# Designing a minibinder for a bacterial thioredoxin-like fold domain-containing protein

Target sequence: MDTPTQRMLKVGKATIGLIGLDIALNNALVNKIPVESISEHLYREIRRQNYIPPGMTETYKAALKREYRKLLGEDVTEDGDLTIRIFGTGCISCNGLRDAVIDAMMKAGIAADIHMIHDPDEIGRHGILATPALMINGKVKMAGIHPTPVQLEAWLLEAAEQ

Starting minibinder: SLDGLRQADWRDPVAFYEANRAFFRRNGLETYAMNYMQIAAGNPEMKEELFLDFLEHVERVLAQ

Co-folded model of the target and the binder:
């Protein structure tokens, strides 16, 4: 079965998996589409396969143009080491959180190092007061409850963007 | 069903998506529904507007 490739794009405060965006971007680069016309060009290509709210057309176009500019080298070079730490005693709840994070990574197309932290001294050194806890790139996102899959996906995509 | 979608709670787009995944998959709408869920979850002030717009989109697609 031919699985369409999604590219994650930050649109406003949301991160959206867009079908055909990788192909559209590559074709635009090969054909040297001018930056002043790229937003309309890419929007036309992706709207056929994706749900785009009509009230957000300009927000999508701005995000598409920004992504093209990044590929042209306008973005600052950085290395997205994405490190995920899950703190807890190794119970069923901690494993459930790990599985939810892995599922969110697969949906978002993101690779990350996942570390399970069971050592009470290490948990305390991070200032964690309730378990299970989720930390992404040094920032605690959740403690003592489980995030939703949508929250997880959003946090992963935000972190990968940085 | 379409009537079932119209009666769903627009305040929880993640629950809406999960409850109706099989329907969307059967009708080739899973990507569109995931896009809706993603944009609605990221724009909580627009959830009702986005829900109604998405339903109209689904109706149009299914009427083909």
């Amino acid at each position: 079965m031919d699985t369409p490739t999604q590219r994650m794009l930050k649109v406003g405060k949301a991160t959206i998996g867009l079908i055909g965006l990788d192909i559209a971007l590559n074709n635009a680069l090969v054909n040297k589409i001018p930056v002043e016309s790229i937003s309309e060009h890419l929007y036309r290509e992706i709207r056929r396969q994706n749900y785009i709210p009509p009230g957000m057309t300009e927000t999508y176009k701005a995000a598409l143009k920004r992504e093209y500019r990044k590929l042209l080298g306008e973005d600052v070079t950085e290395d997205g080491d994405l490190t995920i730490r899950i703190f807890g005693t190794g119970c069923i709840s901690c494993n459930g959180l790990r599985d939810a994070v892995i599922d969110a990574m697969m949906k978002a197309g993101i690779a990350a190092d996942i570390h399970m932290i069971h050592d009470p001294d290490e948990i305390g050194r991070h200032g964690i007061l309730a378990t299970p806890a989720l930390m992404i790139n040094g920032k605690v996102k959740m403690a003592g409850i489980h995030p939703t899959p949508v929250q997880l996906e959003a946090w992963l995509l935000e972190a990968a963007e940085q | 069903s379409l009537d079932g979608l119209r009666q769903a709670d627009w305040r929880d787009p993640v629950a809406f998506y999960e409850a109706n995944r099989a329907f969307f998959r059967r009708n080739g709408l899973e990507t569109y529904a995931m896009n809706y869920m993603q944009i609605a979850a990221g724009n909580p002030e627009m959830k009702e507007e986005l829900f109604l717009d998405f339903l109209e989109h689904v109706e149009r697609v299914l009427a083909q």

Every structure and binding outcome here is computed by a model, and none has been measured.

## 1. N35Q/K47I

The pair N35Q/K47I is favored by the calculation. On the binder's second helix, N35 hydrogen-bonds to the backbone of target G17 and Y51. The longer Q35 keeps those bonds, adds one to target N50, and packs against I16 and N50 in place of Y51. Position 47, on the third helix, has no lasting target contact before or after. Glutamine's reach is the likelier explanation, though the changes are not tested separately. Both enter the incumbent, the best design so far.

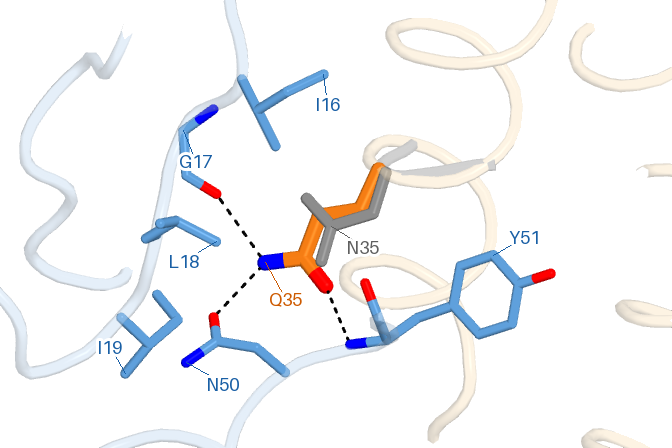
N35Q near target I16, G17, N50 and Y51, with the old side chain in gray, the new one in orange and target residues in blue. In every panel, a dashed line is a polar contact in that particular model; the text counts only contacts that most of the models share.

## 2. H57F

With H57F, computed binding goes up. Histidine and phenylalanine both lie against target Y51 from the third helix, so the partner is unchanged. A larger, less polar ring probably suits the tyrosine better and costs less to remove from water. F57 is carried forward.

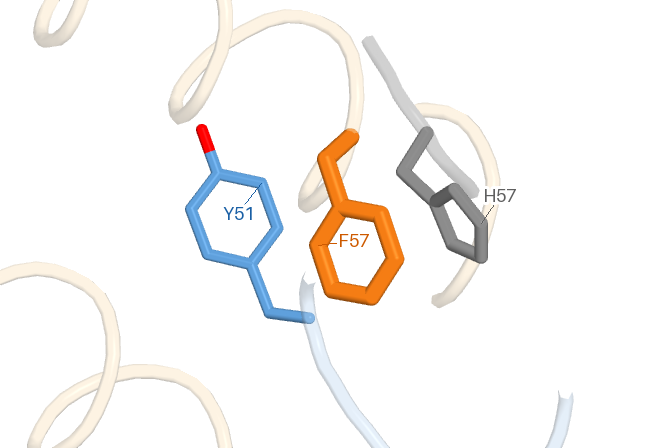
H57F beside target Y51.

## 3. N43D

N43D is expected to be a much weaker binder. In the loop after the second helix, N43 only grazes target A14 and M56, whereas D43 forms a salt bridge with target K13. Meanwhile binder I39 loses target Y60 and picks up Y51 and P53. An exposed salt bridge often earns little, and this one may come at the cost of disturbed packing.

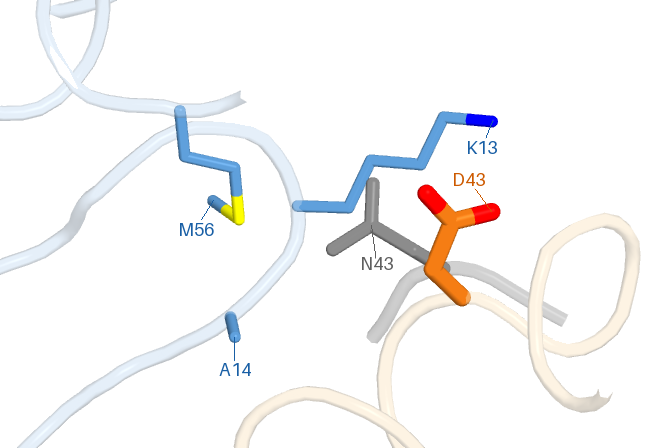
N43D with target K13, A14 and M56.

## 4. Y32F/F54L

Y32F/F54L is disfavored by the calculation. Without its hydroxyl, binder residue 32 still touches target N50 and Y51 and adds Q49. On the third helix, L54 stays against Y51 and hydrogen-bonds to it through the binder backbone. The contacts show no obvious loss. Giving up the aromatic ring at 54 is a plausible cost, but either change could be responsible.

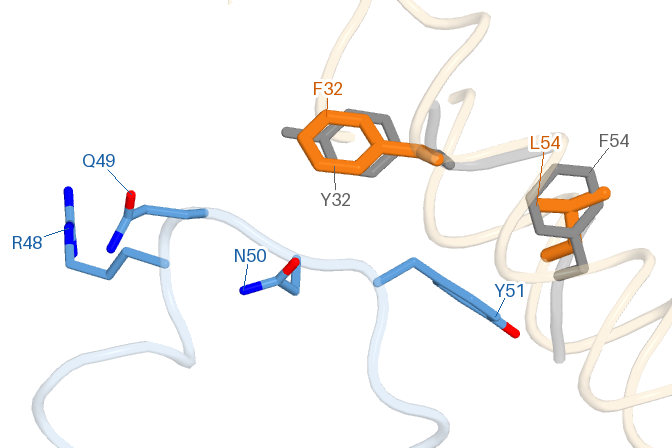
Y32F/F54L around target Q49, N50 and Y51.

## 5. D53E/F57L

Computed binding drops sharply with D53E/F57L. The longer E53 keeps aspartate's contact with target P54 but loses its hydrogen bond to target Y51. L57 still touches Y51, though without a flat ring to offer. Both third-helix changes alter how that tyrosine is held, and their effects cannot be separated.

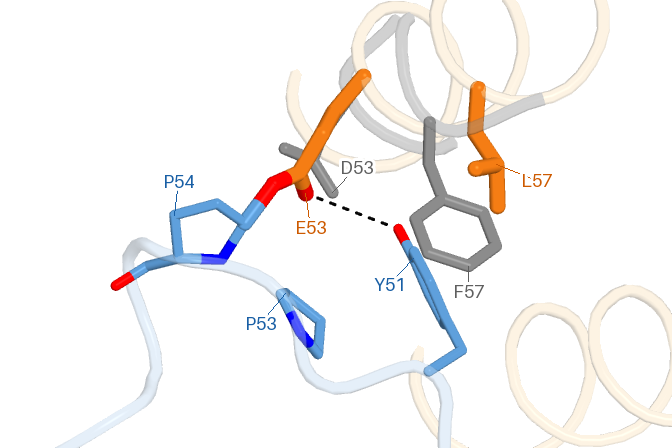
D53E/F57L near target Y51, P53 and P54.

## 6. Y36H/L50R

Y36H/L50R is far less likely to bind, by the model. In the incumbent, Y36 on the second helix rests against target Y51, and L50 on the third against target P53. The variant cannot be placed on the target with confidence, so its contacts are unknown. A more polar ring and a charged side chain may be poor substitutes in this largely nonpolar packing.

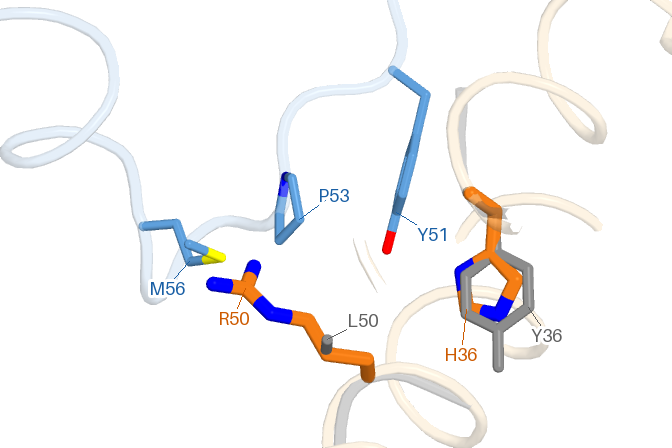
Y36H/L50R laid onto the earlier design's pose, with target Y51, P53 and M56.

## 7. I39Y/M46L

I39Y/M46L leaves computed binding about level. From the second helix, I39 sits in a hydrophobic patch formed by target I16, M56 and Y60. Tyrosine keeps these partners and adds P53, while the loop change to L46 loosens the binder's contact with M56. The patch seems to have room for a ring, although a gain and a loss could be cancelling. Neither change is kept.

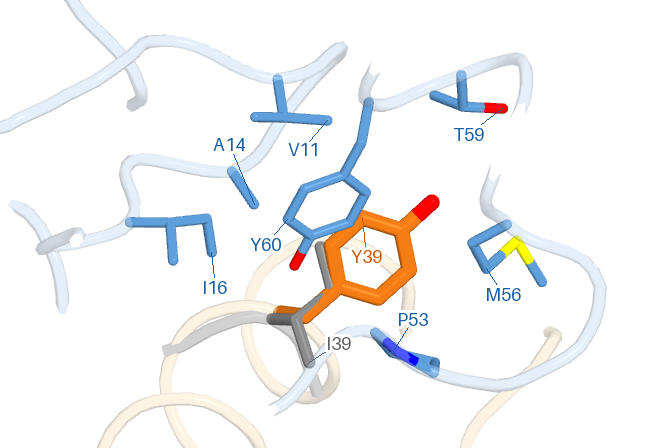
I39Y among target I16, P53, M56 and Y60.

## 8. A8E/L29I

A8E/L29I is expected to be a stronger binder. Neither position 8, in a loop, nor position 29, on the second helix, touches the target consistently before or after. Elsewhere, binder I39 gains contact with target P53. An indirect effect on the binder's shape is possible, but the contacts do not settle the cause. Both changes join the incumbent.

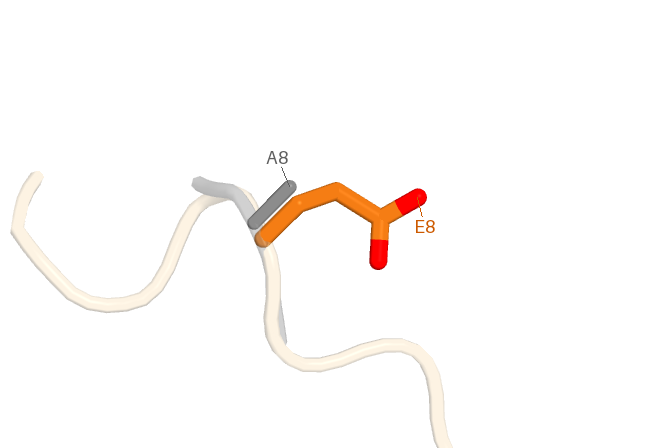
A8E, with no target residue close enough to be drawn.

## 9. I39P/D53H

I39P/D53H is predicted to be harmful. The incumbent's I39 now spans target V11, I16, P53, M56 and Y60, and proline loses V11 and Y60. H53 touches target P54, as D53 does. Binder Q35 gains target Y51 and binder L50 gains M56, apparently without compensating. Proline is the natural suspect, being short and prone to strain a helix, but it is not tested alone.

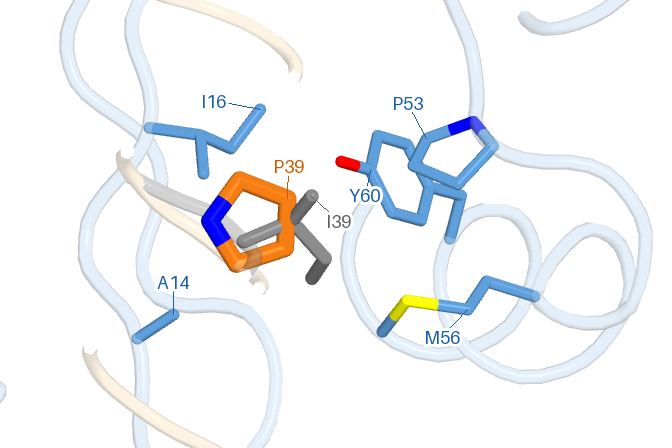
I39P with target I16, P53, M56 and Y60, the old binder laid onto the new pose.

## 10. T31M/F54I

Computed binding goes down with T31M/F54I. On the second helix, M31 keeps threonine's contact with target I19 and reaches Q6. I54 still touches target Y51 but loses the backbone hydrogen bond that F54 makes to it. Binder Y32 gains target Q49, while I39 loses V11 and D53 loses P54. A poorer fit at 54 could explain this loosening, though M31 may contribute.

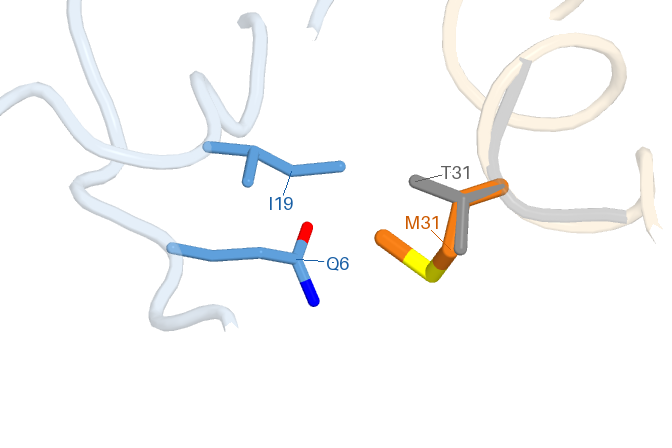
T31M near target Q6 and I19, the old binder laid onto the new pose.

## 11. G42W

G42W is strongly disfavored by the calculation. At the end of the second helix, glycine just brushes target K13 and A14. Tryptophan presses against both, and binder I39 loses target P53. The bulky ring may push the binder out of position, or the helix end may need glycine's unusual backbone freedom.

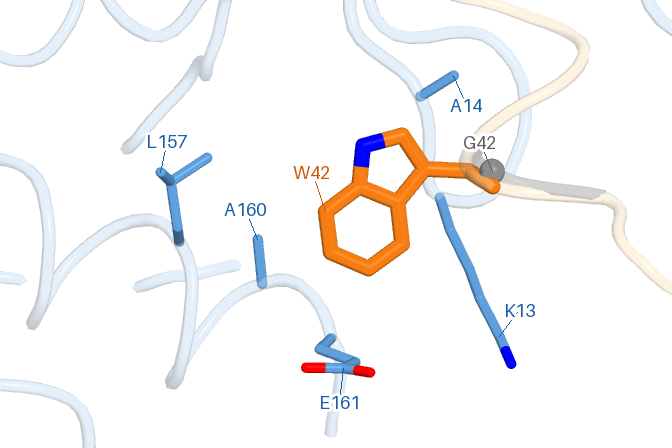
G42W near target K13 and A14, the old binder laid onto the new pose.

## 12. N43Q

N43Q is less likely to bind, by the model. Glutamine packs against target M56, where asparagine only skims A14 and M56, so the contacts do not explain the decline. Since aspartate also fares badly here, asparagine may matter mainly for shaping the binder's loop.

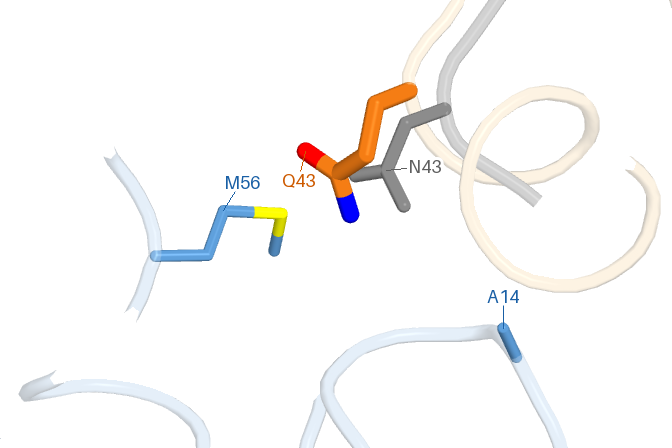
N43Q beside target A14 and M56.

## 13. I39T

I39T is expected to be a weaker binder. Threonine keeps target P53 and M56 and hydrogen-bonds to Y60, but gives up isoleucine's packing with V11, I16 and Y60. The new bond apparently cannot repay the lost hydrophobic coverage. Like the proline design, this suggests that the patch needs a sizable nonpolar surface.

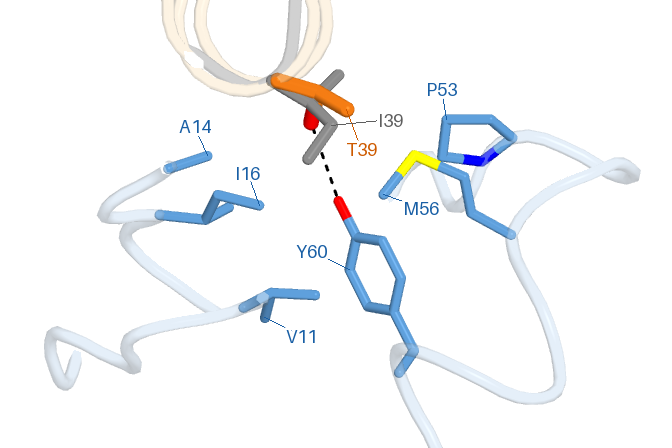
I39T among target V11, I16, P53, M56 and Y60.

## 14. Y32R/Y36F

Y32R/Y36F is predicted to be harmless, with no clear benefit. R32 preserves tyrosine's packing against target N50 and Y51 and adds a hydrogen bond to the backbone of R48. F36 stays against Y51. This suggests that a long side chain can replace the ring at 32, and that the hydroxyl at 36 is dispensable, at least in this combination. The incumbent stays.

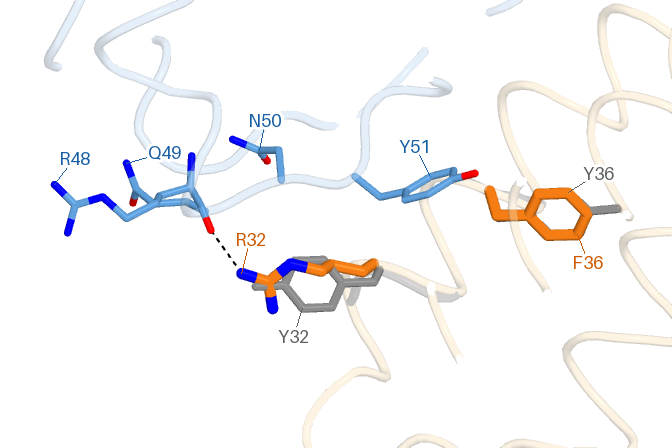
Y32R/Y36F around target R48, N50 and Y51.

## 15. T31I

With T31I, computed binding is essentially unchanged. Isoleucine keeps the contact with target I19 and adds P4, but extra nonpolar surface here seems to bring little. T31 is retained. This tolerance also hints that position 54 is the problem in T31M/F54I.

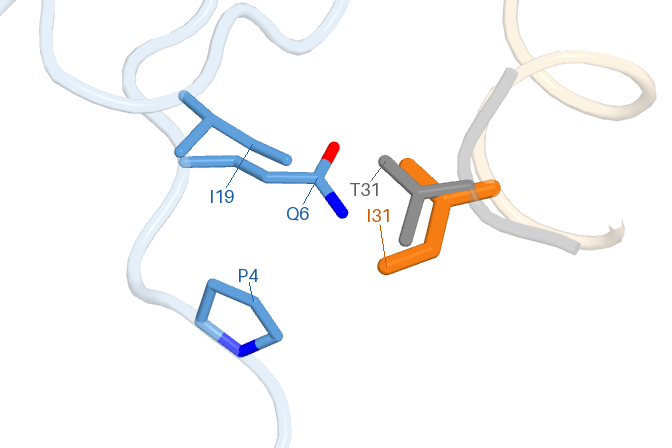
T31I near target P4, Q6 and I19.

## 16. F54V

F54V lowers computed binding. Valine still touches target Y51, but the backbone hydrogen bond disappears, and binder I39 loses target V11 and P53. With position 54 changed alone, the case for phenylalanine is clearer: its ring probably both cradles Y51 and helps seat the neighboring helix.

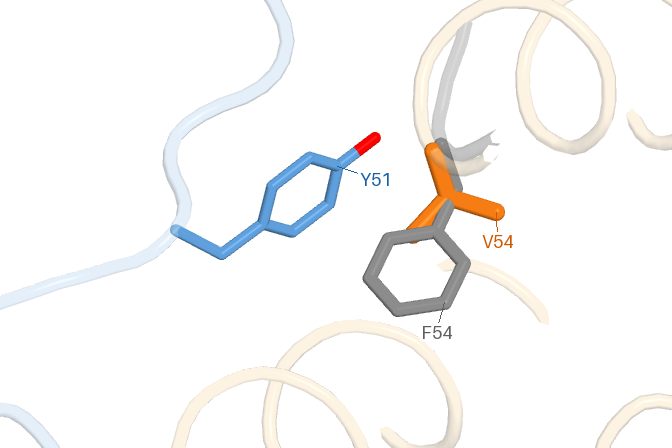
F54V beside target Y51.

## 17. N43I/F54M

The calculation disfavors N43I/F54M. I43 packs against target M56, M54 keeps both the packing and the backbone hydrogen bond with target Y51, and binder Y32 gains target Q49. These contacts do not account for the result. Each position has already proved sensitive to a single change, so either could be at fault.

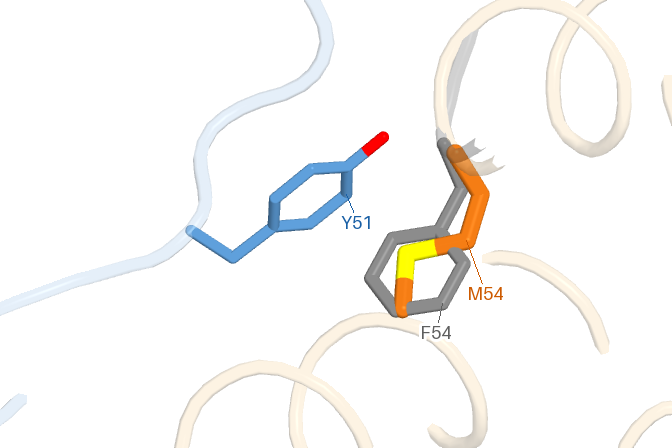
F54M beside target Y51, the old binder laid onto the new pose.

## 18. A22D

A22D is neutral in the calculation. Position 22 lies on the binder's first helix and has no persistent target contact as either residue. The added charge seems to be tolerated away from the interface, and the change is not kept.

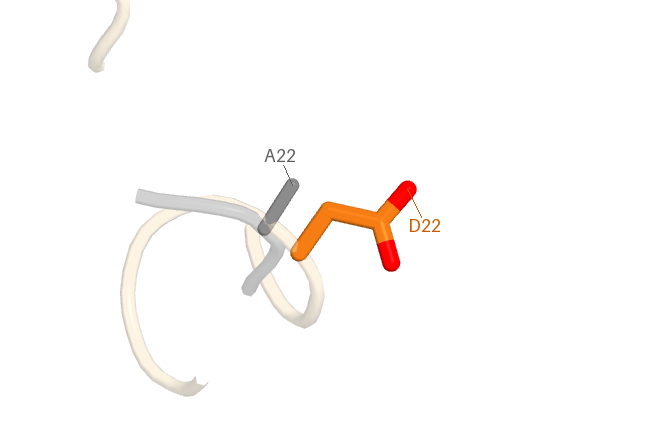
A22D, with no target residue near enough to be drawn.

## 19. Y32T

Y32T is predicted to be harmful. Threonine still touches target Y51 but loses N50. Tyrosine and arginine both span these residues, so reach probably matters at binder position 32. Reach may not be the whole story, since phenylalanine also spans them in the disfavored Y32F/F54L design.

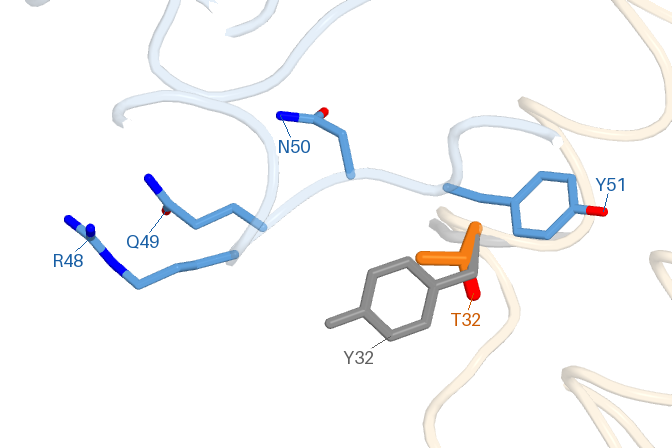
Y32T near target N50 and Y51.

## The best design

The last incumbent is the best overall, carrying A8E/L29I/N35Q/K47I/H57F. It is expected to be a much stronger binder than the starting design, and its interface is modelled with confidence.

Final sequence: SLDGLRQEDWRDPVAFYEANRAFFRRNGIETYAMQYMQIAAGNPEMIEELFLDFLEFVERVLAQ

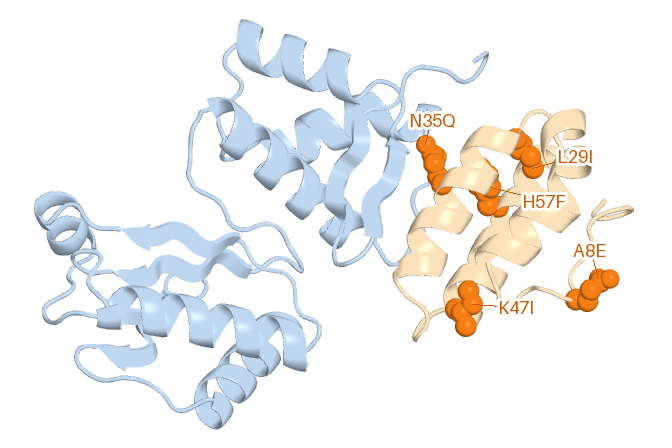
The final complex, with the target in pale blue, the binder in pale orange and the side chains that differ from the start as orange spheres.

## What this target wants

The predictions favor surrounding target Y51 with large side chains, here binder Y32, Y36, F54 and F57. Phenylalanine beats histidine at 57, and every design that replaces F54 with a nonaromatic residue is disfavored. Position 32 appears to need enough length to reach target N50, and tyrosine or phenylalanine can serve at 36.

They also favor a substantial hydrophobic side chain at binder position 39, covering target V11, I16, P53, M56 and Y60. Isoleucine fits, and tyrosine seems tolerated. Beside it, binder L50 and D53 rest on target P53 and P54 and are best kept, although they are only tested in paired changes.

The favored polar contacts come from glutamines. Binder Q35 hydrogen-bonds to target N50 and the backbone of G17 and Y51, while Q38, never varied, bonds to the G17 backbone and packs against I16. Position 31, against target I19, accepts threonine or isoleucine.

The predictions argue against bulk at binder G42, replacing N43, and small or polar residues in the hydrophobic patch. A new salt bridge or hydrogen bond is not enough to make a design favored if the packing around it suffers.